Heavy-chain and light-chain changes in an Fv against a bacterial DUF1292 protein

The surface this antibody Fv covers on its target, a bacterial DUF1292 domain-containing protein, is rich in glutamate and aspartate. Its strands also offer tyrosines, a leucine and an arginine, with helical residues and acidic loops completing the site.

Target sequence: MAKKSKEQSFALCIENKECEDLEKRKIYRVLPDDEATQEGYLRIVDDSGEDYLYPESYFVLVELPREAQDALQIAS

Starting Fv: VH: QVQLVQSGAEVKKPGASVKVSCKAFGYTFTFHLIHWVRQAPGQGLEWVGWIKPYSGKTNYAQKFQGRVTMTRDTSISTAYMELSRLRSDDTAVYYCARGGGLPSGLDIWGQGTMVTVSS VL: DIQMTQSPSSVSASVGDRVTIACRASESISSKLNWYQQRPGKAPQLLIYAASKLQSGVPSRFSGSGSGTDFTLTINSLQPEDFATYYCQQYYSSSWTFGGGTKLEIK

Predicted structure:
């Protein structure tokens, strides 16, 4: 369960159908939400700075080195 | 059969507090925000704030800062709004509504709770 | 807070008419605007989200348009059940605000 650091998870947006708050080709921070993931959603911090659920099919999970996180200003 | 069911009407005296409940049915409670919106008799809609059931985080309209407290109990899929130091101009129907997902609007509303504040 | 101004405050029209209702934001809100219908004695219902997208179950005679600061709700071929008050609402800022409402009366 909550063992290690769930420090940072990131997702590349590949689809924004009916989700005008998302930008394709943009990387977003993902918050842990196991119940949402089981239902096919990701908890995403969008450009408003608030987290919401979006279809996981809209994204590809990615790993970002710390340097890339800093350059993109998406580290927590 | 997604719905929000609110607690019954309340009559209060000035200076008292009221706590309105909003129970969610037919969807995963932590997946959406719960907003509170009020409407004084014959008047328009006024946003009070929201709570994220997932985290308990709240965001209140400035007008209500210091007088409103929103909470939730995820084990029973219920949100609460408490308004303190009531005044006669707090008399209104208080609605809870679901938002914060797809679509981005307030797509499910409770039936409303009349709160009457009178001496 | 972003102020939302609706006009007109009330309008009377006949069944079959085309009605437009305006909503103006005090600053740009992109397309982050919703429209609601409230029939007398009832809770509001979502009609339009994201300025122009029709909520499921809403008749196609309703449409929304605009972006930035100027938005409109259009009802084509007005029906008797469209007697209601209509509200716009912005969700661009973290502090949500509604317009003052437009009451539509059917002759």
């Amino acid at each position: 369960m909550a063992k290690k650091s769930k420090e940072q998870s990131f997702a590349l947006c590949i689809e924004n159908k009916e989700c005008e708050d998302l930008e394709k080709r943009k990387i977003y921070r993902v918050l842990p939400d196991d119940e949402a993931t089981q239902e096919g959603y990701l908890r995403i911090v969008d450009d408003s700075g608030e987290d919401y659920l979006y279809p996981e099919s809209y994204f590809v999970l990615v790993e970002l080195p710390r340097e890339a996180q800093d350059a993109l200003q998406i580290a927590s | 059969q997604v719905q929000l069911v609110q607690s019954g009407a309340e009559v209060k005296k000035p200076g008292a507090s009221v706590k309105v409940s909003c129970k969610a049915f037919g969807y995963t409670f932590t997946f959406h925000l719960i907003h509170w919106v009020r409407q004084a008799p014959g008047q328009g809609l006024e946003w009070v704030g929201w709570i994220k059931p997932y985290s308990g985080k709240t965001n209140y309209a400035q007008k209500f800062q210091g007088r409103v407290t929103m909470t939730r109990d995820t084990s029973i899929s219920t949100a609460y709004m408490e308004l303190s130091r009531l005044r006669s101009d707090d008399t209104a129907v208080y609605y809870c509504a679901r938002g914060g997902g797809l679509p981005s609007g307030l797509d499910i509303w409770g039936q409303g709770t009349m709160v009457t504040v009178s001496s | 807070d972003i102020q939302m101004t609706q006009s007109p405050s009330s309008v009377s029209a006949s069944v079959g008419d085309r009605v437009t209702i305006a909503c103006r934001a005090s600053e740009s809100i992109s397309s982050k605007l919703n429209w609601y219908q409230q029939r007398p004695g009832k809770a509001p219902q979502l009609l339009i989200y994201a300025a122009s997208k029709l909520q499921s179950g809403v008749p196609s005679r309703f449409s929304g348009s605009g972006s930035g600061t100027d938005f409109t709700l259009t009802i084509n071929s007005l029906q008797p059940e469209d007697f209601a008050t209509y509200y716009c609402q912005q969700y661009y800022s973290s502090s949500w605000t509604f317009g003052g409402g437009t009451k539509l009366e059917i002759k």

All structures and binding effects here are computed, and none is measured. Numbering runs sequentially along each chain, with no antibody scheme applied. Each mutant is made from the current lead and compared with it, beginning with the starting Fv.

1. With heavy-chain K52->H, the predicted hold on the target loosens. This CDR-H2 lysine lies against target E50 and D51 and forms salt bridges with both. The mutant cannot be placed reliably, but histidine is shorter and mostly neutral, so it probably serves those acids less well.

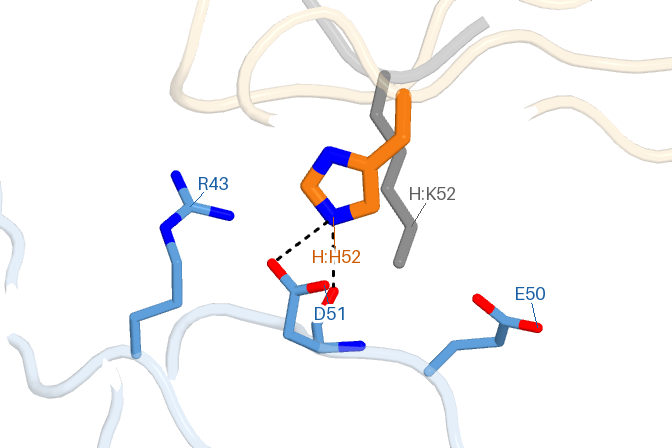
Heavy-chain K52->H beside target R43, E50 and D51, with the old side chain in gray, the new one in orange and target residues in blue. Dashes in these pictures mark polar contacts in a single prediction; a bond that most other predictions lack is treated as absent in the text.

2. Heavy-chain Y54->L: computed binding deteriorates versus the current lead. The tyrosine, also in CDR-H2, hydrogen bonds to the backbone of target P32 and rests against D33 and R43. Leucine has neither the hydroxyl nor the flat ring, a plausible cause, although its own contacts are uncertain.

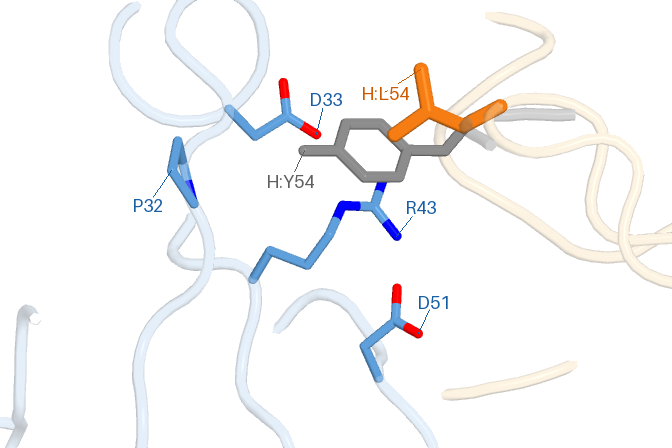
Heavy-chain Y54->L with target P32, D33, R43 and D51.

3. Per the model, heavy-chain F31->Y probably lowers affinity sharply. This CDR-H1 phenylalanine nestles against the target's helical E35, A36 and E39 and strand residue L53. No dependable structure emerges for the mutant. Since only a hydroxyl is added, the site may lack room for it or a partner to replace the water it sheds.

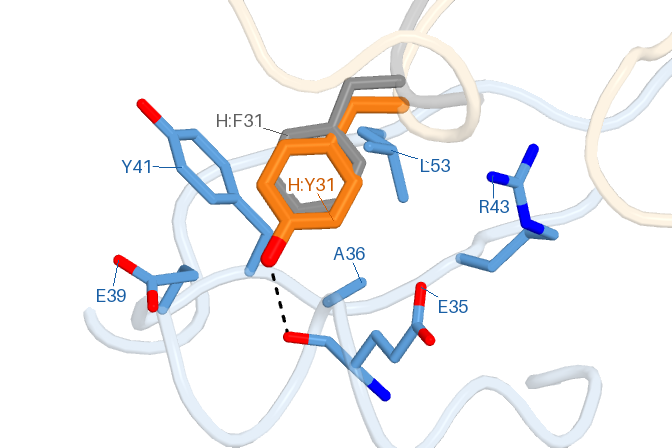
Heavy-chain F31->Y among target E35, A36, E39 and L53.

4. With light-chain K32->N, the Fv's modelled grip weakens. The CDR-L1 lysine makes a salt bridge to target D21. Where asparagine would sit is unclear, but a short, neutral amide cannot reproduce that charge pair, which may account for the loss.

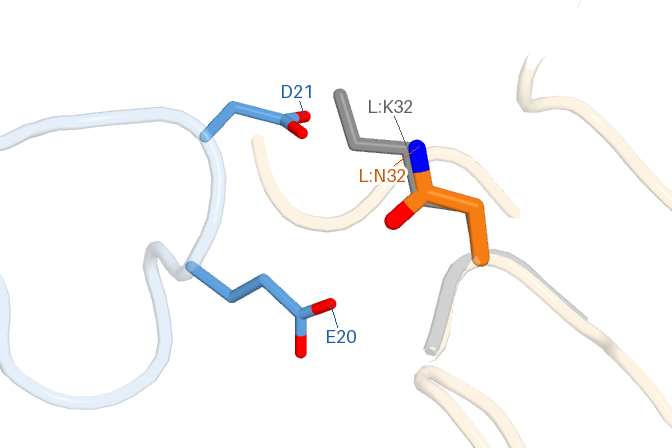
Light-chain K32->N, laid onto the current lead's pose, near target E20 and D21.

5. Light-chain K32->Y: predicted binding falls far below that of the current lead. This change also removes the charge facing target D21, and it brings in a bulky ring. The model settles on no trustworthy arrangement, so contacts cannot explain the size of the drop.

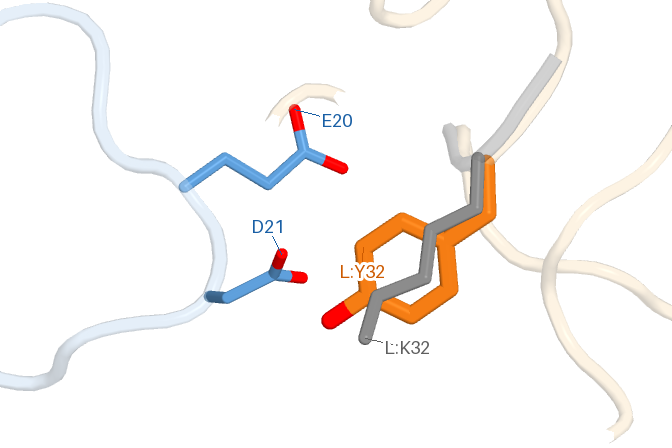
Light-chain K32->Y, superimposed on the current lead's pose, near target E20 and D21.

6. The model suggests that heavy-chain Y54->T greatly reduces affinity. Threonine keeps a hydroxyl, but is probably too short to reach the backbone of target P32 or cover D33 and R43 as tyrosine does. Its placement is unresolved. Taken with the leucine result, this suggests that neither plain hydrophobic bulk nor a hydroxyl alone is enough.

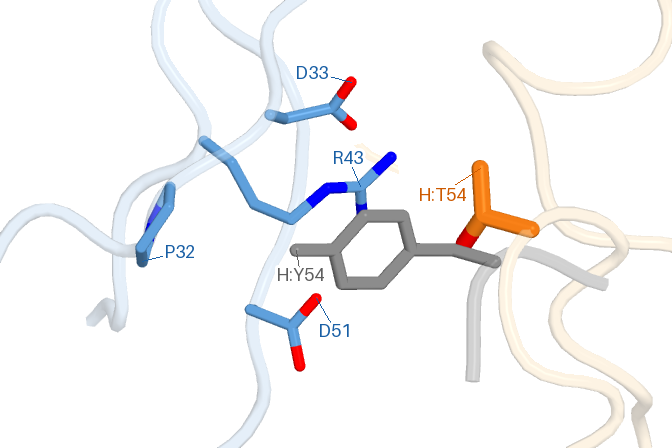
Heavy-chain Y54->T with target P32, D33, R43 and D51.

7. With heavy-chain F31->N, the computed hold becomes much looser. Asparagine is small and polar, and likely cannot supply the broad nonpolar face that phenylalanine presents to target A36, L53 and the neighbouring glutamates. There is no reliable mutant structure to confirm this.

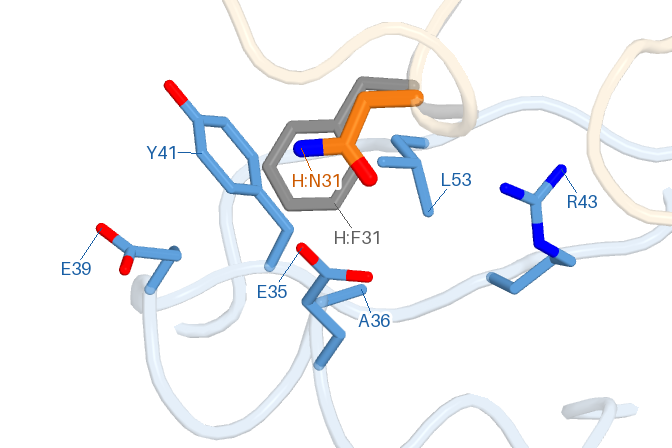
Heavy-chain F31->N, overlaid on the current lead's pose, among target E35, A36, E39 and L53.

8. Heavy-chain K52->Y: modelled binding deteriorates severely against the current lead. A flexible cation paired with target E50 and D51 becomes a rigid, neutral ring. The new contacts are undetermined, so lost charge and crowding are both possible causes.

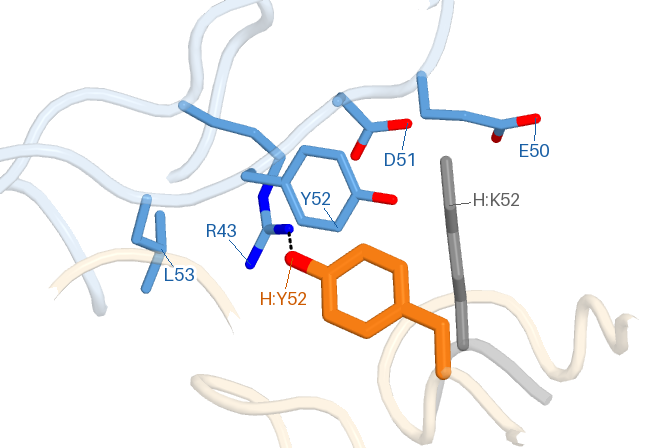
Heavy-chain K52->Y with target R43, E50, D51, Y52 and L53.

9. According to the model, heavy-chain K52->Q probably lowers affinity. Glutamine keeps much of lysine's flexibility but cannot form its salt bridges to target E50 and D51, and the bound geometry is again uncertain. With histidine and tyrosine also losing, a long side chain ending in an amine seems preferred.

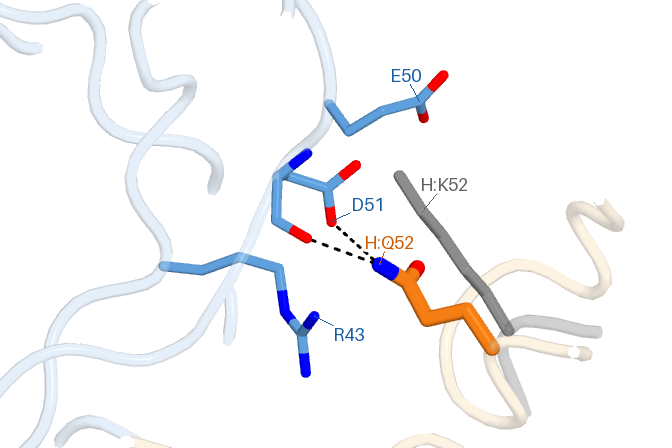
Heavy-chain K52->Q with target R43, E50 and D51.

10. With heavy-chain G101->I, the predicted hold tightens. The CDR-H3 glycine only grazes target Y52, whereas isoleucine settles against target Y41 and L53. Its neighbours gain contacts too: heavy-chain L102 with target Y54, and heavy-chain P103 with target Y52. The branched side chain probably covers unused hydrophobic surface and may steady the loop. This mutant becomes the current lead.

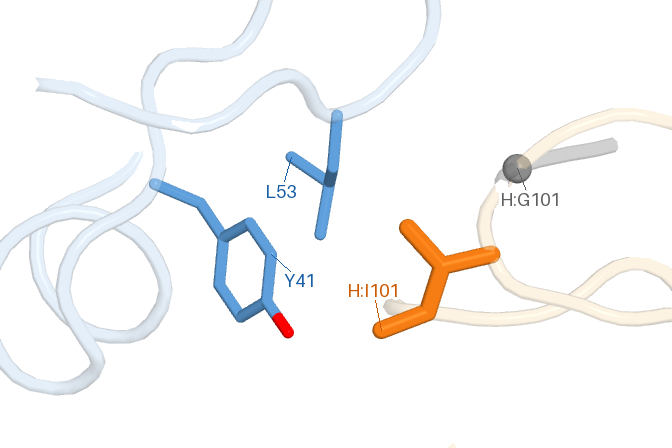
Heavy-chain G101->I with target Y41 and L53.

11. Heavy-chain F31->W: computed binding drops steeply from the current lead. Tryptophan is aromatic but may be too large for the space phenylalanine fills between the target helix and L53, though the model cannot position it with confidence. Larger, smaller and hydroxylated replacements all fare badly, which points to a close fit.

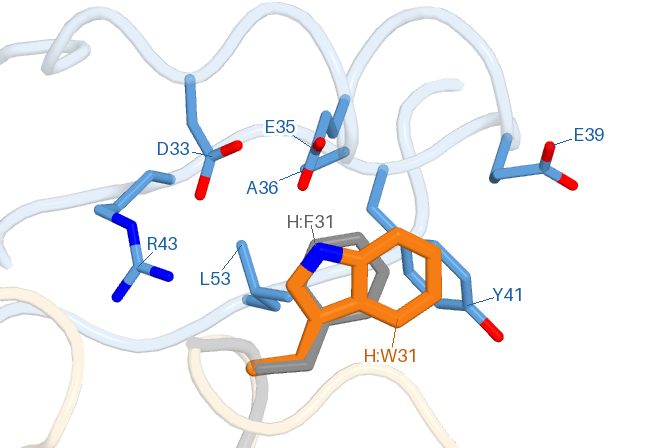
Heavy-chain F31->W among target E35, A36, E39, Y41 and L53.

12. Per the model, heavy-chain L33->D probably boosts affinity by a wide margin. This CDR-H1 leucine touches target Y52 in the starting Fv but has no consistent contact in the current lead, and aspartate merely brushes that tyrosine. Elsewhere, heavy-chain K52 trades its salt bridges with target E50 and D51 for a hydrogen bond to the D51 backbone, and heavy-chain Y54 picks up target L31. Aspartate may reposition CDR-H2 side chains, but the contacts do not really explain so large a gain from adding an acid near an acidic surface. The change joins heavy-chain G101->I in the current lead.

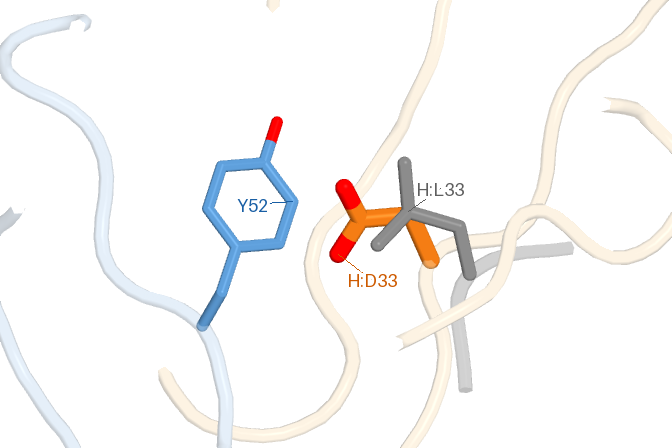
Heavy-chain L33->D with target Y52.

13. With light-chain K53->Y, the expected hold is essentially unchanged. At this CDR-L2 position, lysine and tyrosine each make only glancing contact with target E18, so there seems to be little to gain or lose. The current lead keeps its lysine.

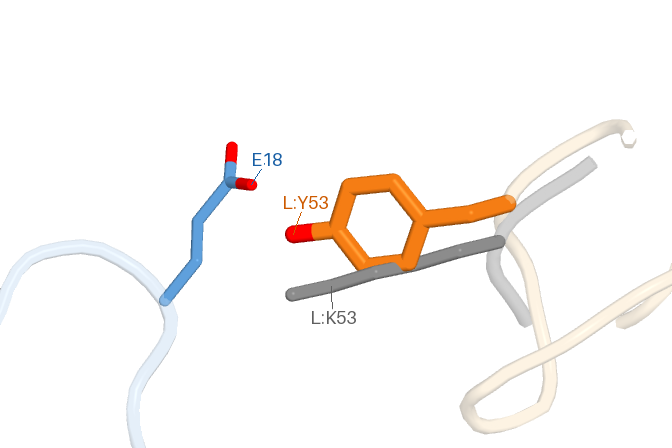
Light-chain K53->Y with target E18.

14. Heavy-chain L102->P: predicted binding improves over the current lead. By this stage the CDR-H3 leucine has no persistent target contact, while proline lies against target Y54 and P55. Heavy-chain P103 also gains target Y54, and light-chain K53 gains a hydrogen bond to the backbone of target E18. Proline restricts the backbone and sits well on aromatic rings, so it may hold the loop in a shape that suits this patch. The change is carried forward.

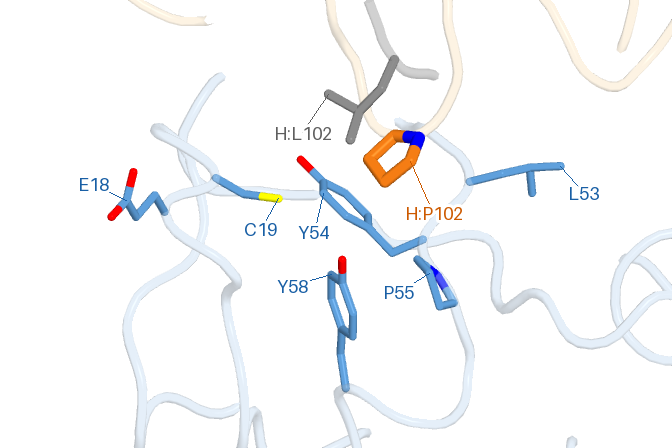
Heavy-chain L102->P with target E18, C19, Y54, P55 and Y58.

15. In the model, light-chain K32->Y probably leaves affinity about where it is. Lysine here touches target E20 and forms a salt bridge with D21. Tyrosine lies against both and hydrogen bonds to D21, while heavy-chain P102 gains target C19. The exchange looks even, and the lysine stays. The same change is very costly in mutant 5, so a better-anchored heavy chain may make this salt bridge less critical.

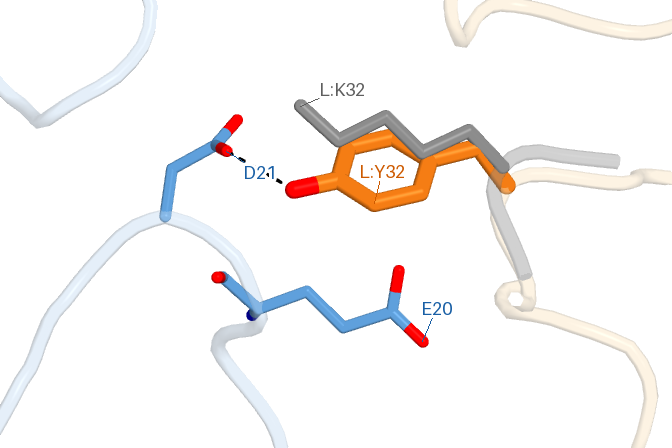
Light-chain K32->Y with target E20 and D21.

The best design overall is mutant 14, carrying heavy-chain L33->D + G101->I + L102->P. Its predicted binding is far better than that of the starting Fv, and its interface is modelled with confidence.

Final Fv: VH: QVQLVQSGAEVKKPGASVKVSCKAFGYTFTFHDIHWVRQAPGQGLEWVGWIKPYSGKTNYAQKFQGRVTMTRDTSISTAYMELSRLRSDDTAVYYCARGGIPPSGLDIWGQGTMVTVSS VL: DIQMTQSPSSVSASVGDRVTIACRASESISSKLNWYQQRPGKAPQLLIYAASKLQSGVPSRFSGSGSGTDFTLTINSLQPEDFATYYCQQYYSSSWTFGGGTKLEIK

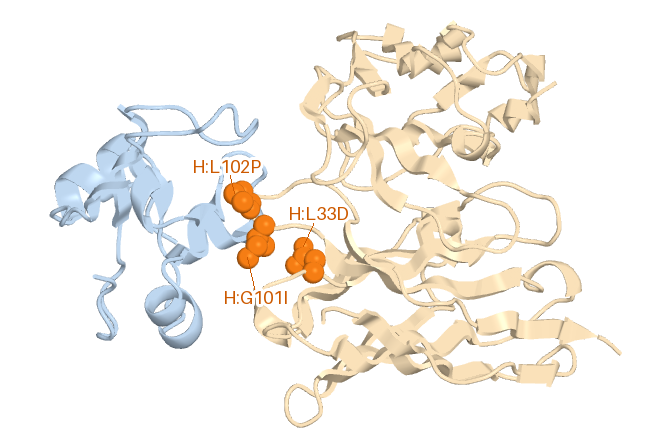
The whole final complex, with the target in pale blue, the Fv in pale orange and the side chains that differ from the start as orange spheres.

The predictions favor an interface carried mainly by the heavy chain. They call for phenylalanine at heavy-chain 31, against target E35, A36, E39, Y41 and L53, and tyrosine at heavy-chain 54, reaching the backbone of target P32. Lysine is preferred at heavy-chain 52, beside target E50 and D51, although its replacements are tested only while it still forms salt bridges. Heavy-chain W50 and K57 also meet target E50 but are never varied.

In CDR-H3, the model prefers a branched hydrophobic residue at heavy-chain 101 for target Y41 and L53, followed by proline over target Y54 and P55. Aspartate beats leucine at heavy-chain 33, apparently indirectly. On the light chain, lysines at 32 and 53 suit the acidic target loop from E18 to D21, with tyrosine an even trade at either in the improved leads where it is tried.

The predictions advise against resizing or adding polarity to heavy-chain F31, swapping heavy-chain Y54 for a smaller nonaromatic residue, and neutralizing heavy-chain K52. They also discourage removing the charge of light-chain K32 while the rest of the interface is as it starts.